An arginine ends the target chain, on a strand where charged and hydrophobic side chains alternate. The target is a DUF5615 domain-containing protein from Alphaproteobacteria, possibly a single domain of it, and its designed partner is a 91-residue minibinder.

Target sequence: MKFIIDSQLPPALAVRLTAMGHASWHIGELAALDAPDAAICALAAQRGCAIISKDADFLRLTMSHGVPLLWLRVGNCSNASLLDIVCGRMAVVVATFEGGERIVELR

Starting binder: GELSESDRRPLLANFRIIRLGDDPDRAPLTFDVTLYLLGEAEGKDAEFGAIVTIERNGKTRTYTRTVKVSADELLEAARRFMDEVEALAAQ

Predicted starting complex, target first:
Amino acid sequence: MKFIIDSQLPPALAVRLTAMGHASWHIGELAALDAPDAAICALAAQRGCAIISKDADFLRLTMSHGVPLLWLRVGNCSNASLLDIVCGRMAVVVATFEGGERIVELR
Amino acid sequence: GELSESDRRPLLANFRIIRLGDDPDRAPLTFDVTLYLLGEAEGKDAEFGAIVTIERNGKTRTYTRTVKVSADELLEAARRFMDEVEALAAQ
């Protein structure tokens, strides 16, 4: 499963997910960092990617574009902790999306 | 997020969210969320309705709320309501 990582998240997340076999790109590799959320969703749809973001604004936009969303609501933590939390749950996240769900919230 | 021009009708959104909590041994929660316009905007605020159905271990509960907020604040209000629903359903 492929992912696009929103600009507010660390680029290292894309590197680590790719190393786990989930081809992933930080949006800064694909577009300007200030690209509007709708453009990010259109790009994800075009590339067959899900989006990973902390931003609730993606809830409606990903549904409108037919794009799966991993919505992160993890609390205050270091970037290293964020990577560990996300990567540690990725197998369940992928299985949930493969089961036909469109929005997974990680909290 | 801002809704599209075609989505300004009374029904604004319906979406399903699977919550994975911090305990991997707990079953996921499922939220079915419906947001709709109840009253027209006056100034910056309008009246919106929210229906949230939460499911855990095959048991469902449905909660409703009305909020008076700007359209820009609606998704944050819905997010807060989902958290309150989770807390209420845990009782």

All structures and binding effects described here are predictions, not laboratory measurements. The binder's first strand pairs with the target backbone from Ile103 to Arg107, while its helix faces target Trp71 and Arg73. Each step makes substitutions in the working design, the best binder so far, and is judged against it.

## Step 1: Leu3Ile + Arg19Tyr

Binder Leu3 lies in a loop without lasting target contact. Arg19, on the binder strand, forms a salt bridge with target Glu105, close to the like charges of Arg73 and Arg107. The modelled interaction gets weaker. Tyrosine still rests against Glu105 and Arg107 but cannot form the bridge, and backbone hydrogen bonds from binder Leu20 and Asp22 to Arg107 disappear. These losses probably outweigh any relief from repulsion.

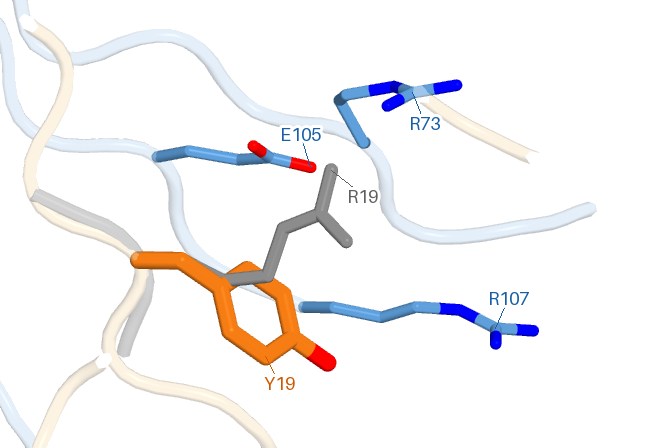
Arg19Tyr, with the old side chain gray, the new one orange, and target Arg73, Glu105 and Arg107 blue. Dashes in these pictures mark polar contacts in a single prediction; the text follows the consensus of the predictions, so the two can differ.

## Step 2: Arg19Glu + Glu86Tyr

This step reverses the charge facing target Glu105 and replaces a helix glutamate that pairs with target Arg107. The result is a weaker modelled interaction. Binder Glu19 now bridges to Arg107, and Tyr86 lies against it. The new ion pair apparently does not repay those given up.

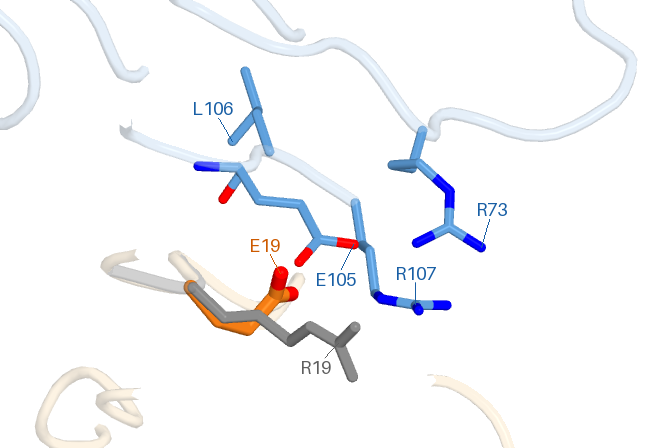
Arg19Glu beside target Arg73, Glu105, Leu106 and Arg107.

## Step 3: Ser4Gln + Arg19His

Binder Ser4, a loop residue with no steady partner, changes along with the arginine that bridges to target Glu105. The modelled interaction weakens. Histidine hydrogen-bonds to Glu105 and still touches Arg107, but it is shorter and mostly neutral, so probably a poor replacement for a full charge.

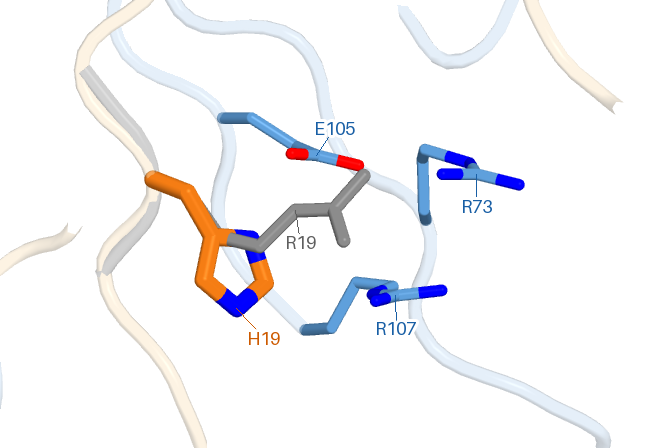
Arg19His with target Arg73, Glu105 and Arg107.

## Step 4: Arg19Tyr + Asp83Glu

Asp83, on the binder helix, forms salt bridges with target Arg73 and Arg107, next to the pairing of binder Arg19 with Glu105. With both replaced, the modelled interaction becomes much weaker. Tyr19 brings the same lost contacts seen in step 1, and Glu83 bridges only to Arg73. The larger decline suggests that the longer acid fits less well between the target arginines.

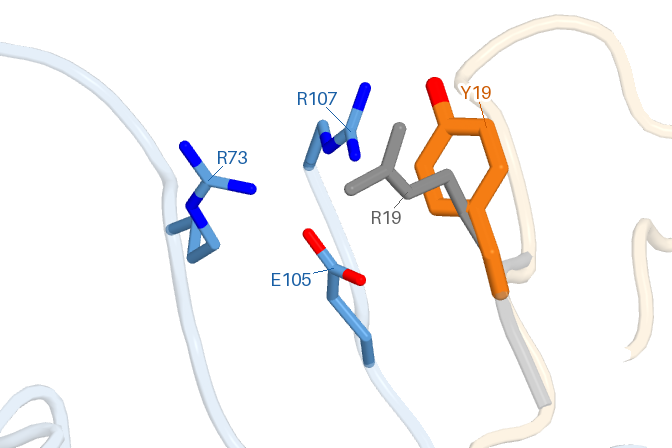
Arg19Tyr near target Arg73, Glu105 and Arg107.

## Step 5: Gly1Ala + Ser4Val

Neither of these residues in the binder's opening loop holds on to the target. The modelled interaction stays about the same, and the substitutions are not kept. Although binder Asp83 now lies near the like charge of target Glu105, the new side chains find no lasting partner, which likely explains the indifference.

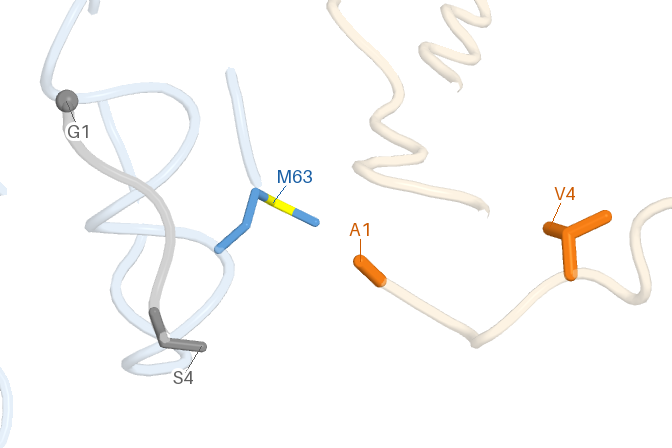
Gly1Ala + Ser4Val with target Met63, the old binder superimposed on the new pose.

## Step 6: Asn14Thr + Asp22Glu

Binder Asn14, on the strand, grazes target Met63, while Asp22, in the following loop, shares a backbone hydrogen bond with target Arg107. Here the modelled interaction is weaker, and the binder sits differently. Thr14 makes a backbone hydrogen bond to target Arg89, and Glu22 has no steady contact. The contacts do not explain why such mild substitutions move the binder.

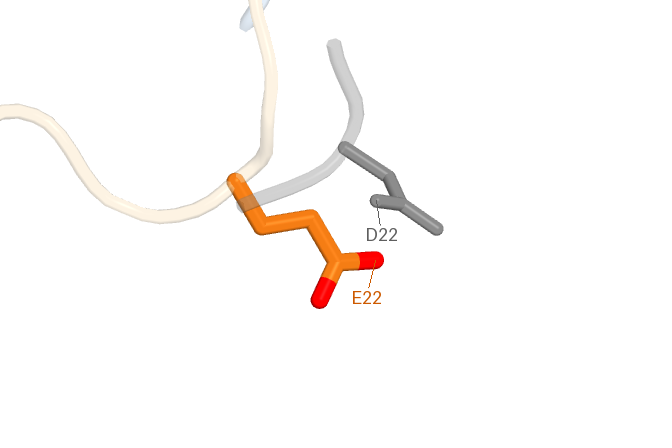
Asp22Glu, with the old binder overlaid on the new pose and no target residue near enough to draw.

## Step 7: Ile18Arg + Leu20Met

Both binder residues take part in the strand pairing, with Ile18 resting on target Thr96 and Glu101, and Leu20 on Val92 and Val104. The modelled interaction weakens greatly. In an altered pose, binder Arg18 bridges to target Glu105 and lies against Leu59, Trp71 and Ile103, near Arg73. Binder Met20 moves to target Leu59, Arg60, Met63 and Ile103. The original, largely hydrophobic seat may not tolerate a charge, though neither substitution is tested alone.

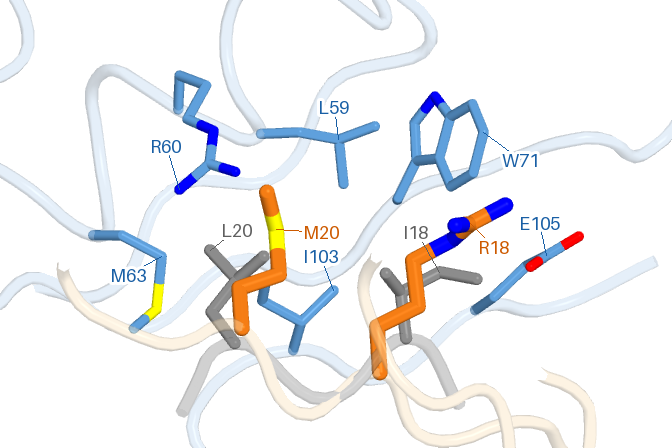
Ile18Arg + Leu20Met among target Leu59, Arg60, Met63, Trp71, Ile103 and Glu105, the old binder overlaid on the new pose.

## Step 8: Gly1Asn + Arg19Tyr

Binder Gly1 has no lasting contact, whereas Arg19 pairs with target Glu105. A weaker modelled interaction follows. Asn1 remains unengaged, Tyr19 leans on target Glu105 and Arg107, and binder Asp22 loses its backbone bond to Arg107. The missing salt bridge is again a likely cause.

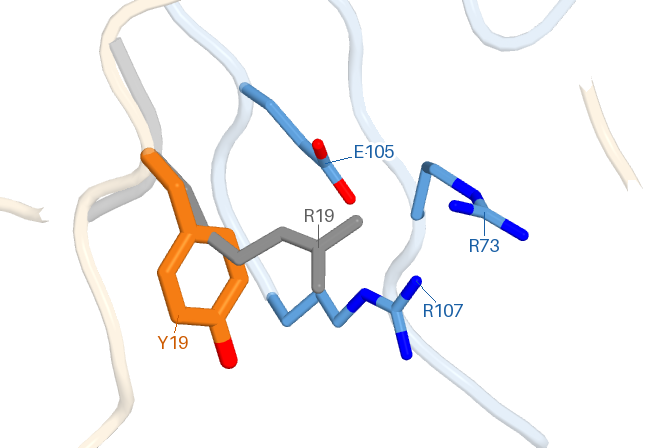
Arg19Tyr facing target Arg73, Glu105 and Arg107.

## Step 9: Asp7Ser + Arg16Asn

Binder Asp7 is a loop residue without steady target contact, and Arg16, on the strand, lies against target Glu101 in a salt bridge. The modelled interaction loses strength. Ser7 finds no partner and Asn16 offers Glu101 only a hydrogen bond. Losing the ion pair seems to cost more than binder Phe15 gains by newly touching target Arg60.

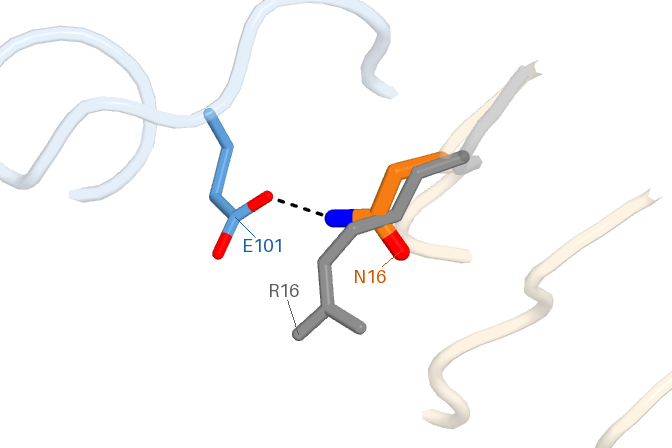
Arg16Asn opposite target Glu101.

## Step 10: Leu20Trp + Asp22Gln

Binder Leu20 sits against target Val92 and Val104, and both it and Asp22 bond to the backbone of Arg107. The substitutions weaken the modelled interaction and change the pose. Trp20 settles on target Leu59, Arg60 and Met63, while Gln22 has no lasting contact. Since Met20 also accompanies a shift, the original seat may prefer the compact, branched shape of leucine.

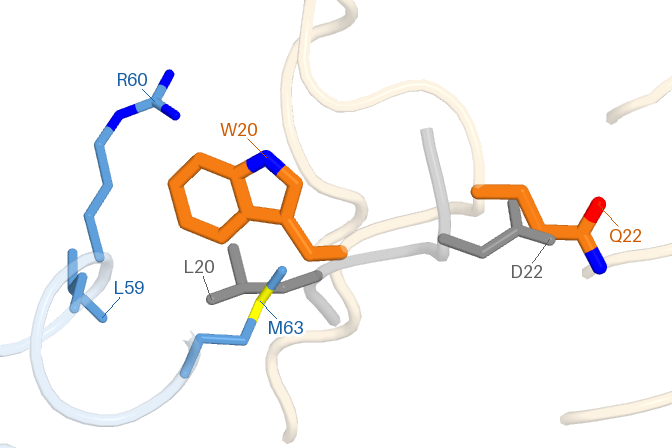
Leu20Trp + Asp22Gln with target Leu59, Arg60 and Met63, the old binder superimposed on the new pose.

## Step 11: Phe15Trp + Asp22Leu

Phe15, on the binder strand, touches target Met63 and Ile103, while Asp22 contributes only its backbone bond to Arg107. The modelled interaction gets stronger, and this becomes the working design. Trp15 spans target Leu59, Arg60 and Ile103. Leu22 keeps the backbone bond and adds packing against target Leu106 and Arg107. More buried surface at both ends of the strand is a plausible reason, although the contributions cannot be separated.

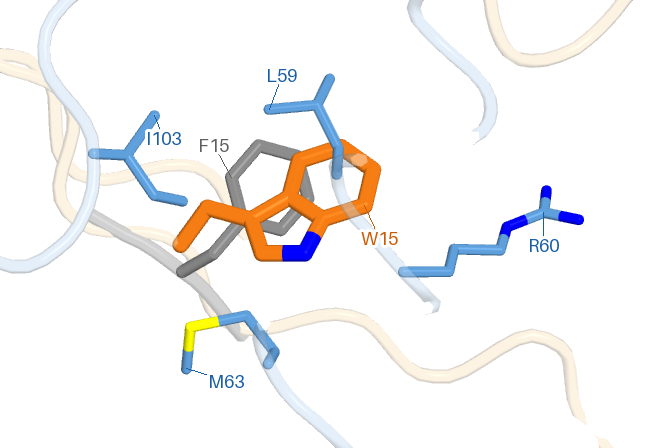
Phe15Trp beside target Leu59, Arg60, Met63 and Ile103.

## Step 12: Arg19Asn + Leu75Tyr

Leu75, on the binder helix, covers target Ala56, Asp57 and Arg60, and binder Arg19 still bridges to Glu105. The modelled interaction comes out weaker. Asn19 keeps just a hydrogen bond to Glu105, and Tyr75 touches only Arg60. Both the lost charge and the reduced packing may matter.

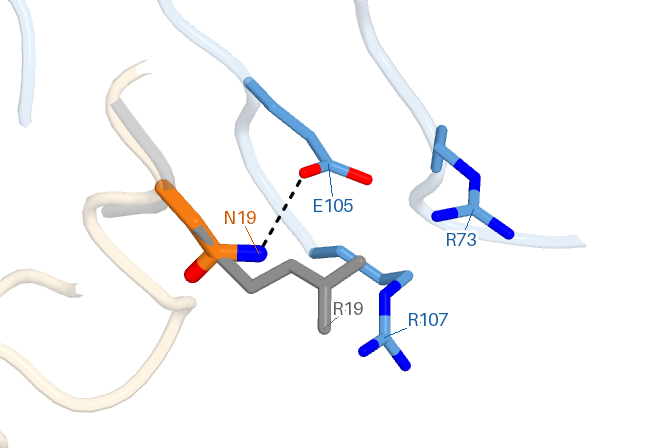
Arg19Asn with target Arg73, Glu105 and Arg107.

## Step 13: Leu75Met + Arg79Gly

Binder Leu75 rests on target Ala56, Asp57 and Arg60. A helical turn away, Arg79 presses against target Trp71 and the similarly charged Arg73. The modelled interaction strengthens, and both substitutions join the working design. Met75 contacts target Ala56, Leu59 and Arg60, the Gly79 backbone hydrogen-bonds to Arg73, and binder Asp83 gains packing against Arg107. Relief of repulsion and a more adaptable side chain at position 75 may both help.

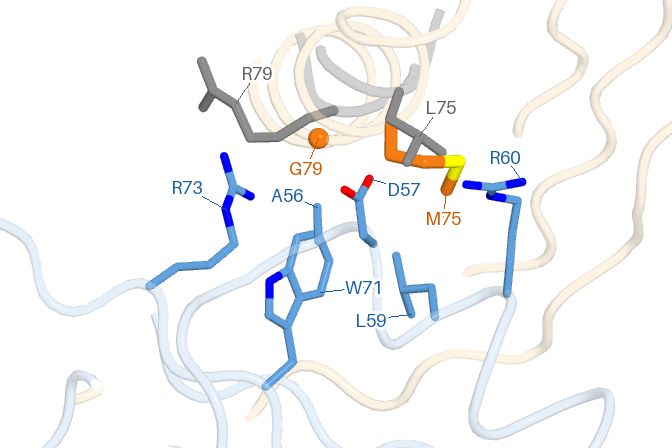
Leu75Met + Arg79Gly with target Ala56, Asp57, Leu59, Arg60, Trp71 and Arg73.

## Step 14: Met75Phe + Gly79Ala

Binder Met75 lies on target Ala56, Leu59 and Arg60, and Gly79 bonds to Arg73. Replacing them leaves the modelled interaction essentially unchanged, so the working design stands. Phe75 keeps Ala56 and Arg60 but not Leu59, and Ala79 trades the Arg73 bond for contact with target Trp71. Binder Trp15 also loses a hydrogen bond to the Leu59 backbone. Gains and losses may roughly cancel.

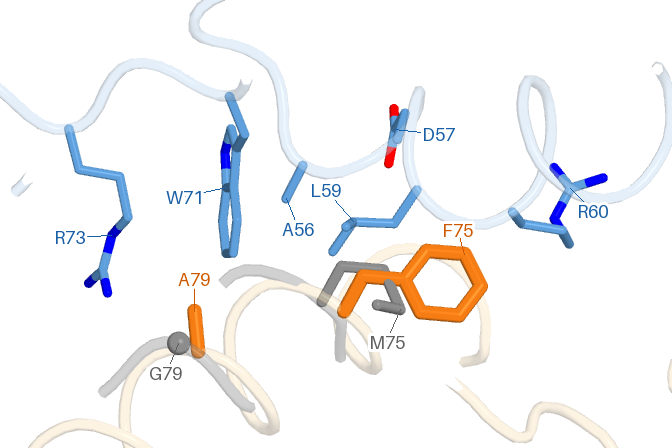
Met75Phe + Gly79Ala near target Ala56, Asp57, Leu59, Arg60, Trp71 and Arg73.

## Step 15: Met75Asn + Met82Ser

On the binder helix, Met75 covers the patch around target Leu59, and Met82 rests on target Trp71. The modelled interaction gets far weaker. Asn75 keeps the same neighbours and hydrogen-bonds to the target Arg60 backbone, but Ser82 loses touch with the target, and binder Asp83 no longer packs against Arg107. Small polar side chains probably shield these nonpolar surfaces poorly.

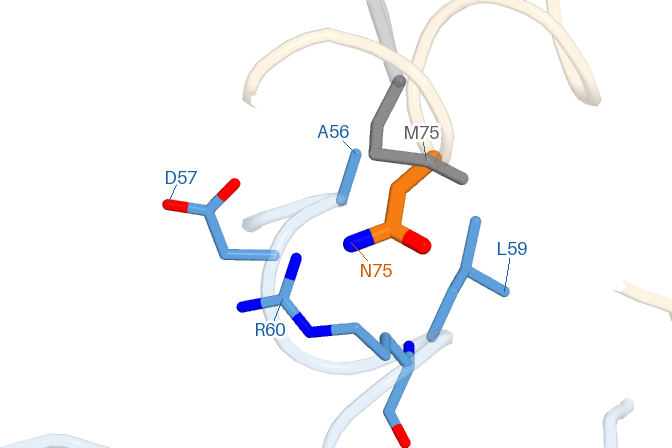
Met75Asn beside target Ala56, Asp57, Leu59 and Arg60.

## Step 16: Ile17Trp + Met82His

Ile17, on the binder strand, meets target Ile103, and Met82 meets target Trp71. The modelled interaction weakens sharply. Trp17 retains Ile103 and hydrogen-bonds to target Glu105, and binder Glu86 gains a bridge to Arg73. However, His82 only brushes Trp71, and binder Trp15 loses its hold on target Leu59 and Arg60. Crowding by the added indole may contribute, as may the loss of Trp71 packing shared with step 15.

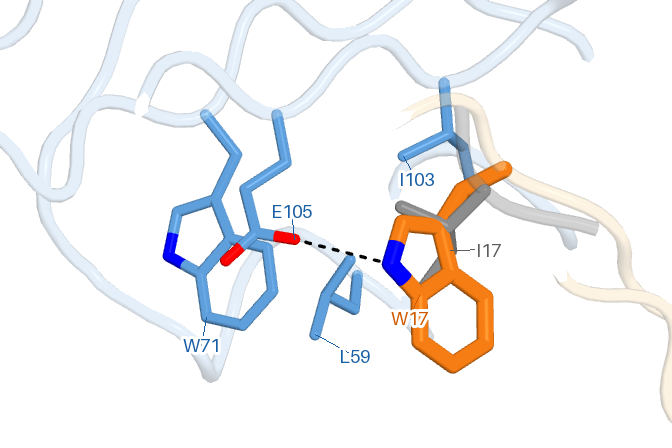
Ile17Trp among target Leu59, Trp71, Ile103 and Glu105.

## The resulting design

The best design is that of step 13, carrying Phe15Trp + Asp22Leu + Leu75Met + Arg79Gly. Its modelled interaction is far stronger than that of the starting binder, and its interface is predicted with confidence.

Final binder: GELSESDRRPLLANWRIIRLGLDPDRAPLTFDVTLYLLGEAEGKDAEFGAIVTIERNGKTRTYTRTVKVSADELMEAAGRFMDEVEALAAQ

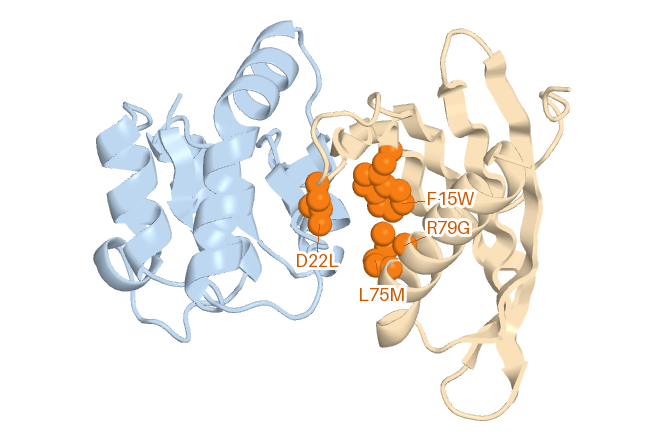
The whole final complex, with the target pale blue, the binder pale orange and side chains that differ from the start as orange spheres.

## What the target wants

The predictions favor a binder strand paired with the target backbone from Ile103 to Arg107, with aliphatic side chains at binder positions 17, 18 and 20. They also favor, as a pair, tryptophan at 15 over target Leu59 and Arg60 and leucine at 22 against target Leu106 and Arg107.

The preferred charges are arginines at binder positions 16 and 19, facing target Glu101 and Glu105, and aspartate at 83 between target Arg73 and Arg107. On the helix, the models favor methionine at 82 against target Trp71, and a hydrophobic residue at 75 combined with glycine or alanine at 79.

Choices to avoid, all seen only in paired substitutions, include neutral or acidic residues at binder position 19, arginine at 18 or 79, tryptophan at 17 or 20, and polar residues at 75 and 82. In these predictions, a new hydrogen bond does not make up for a lost salt bridge or a displaced strand.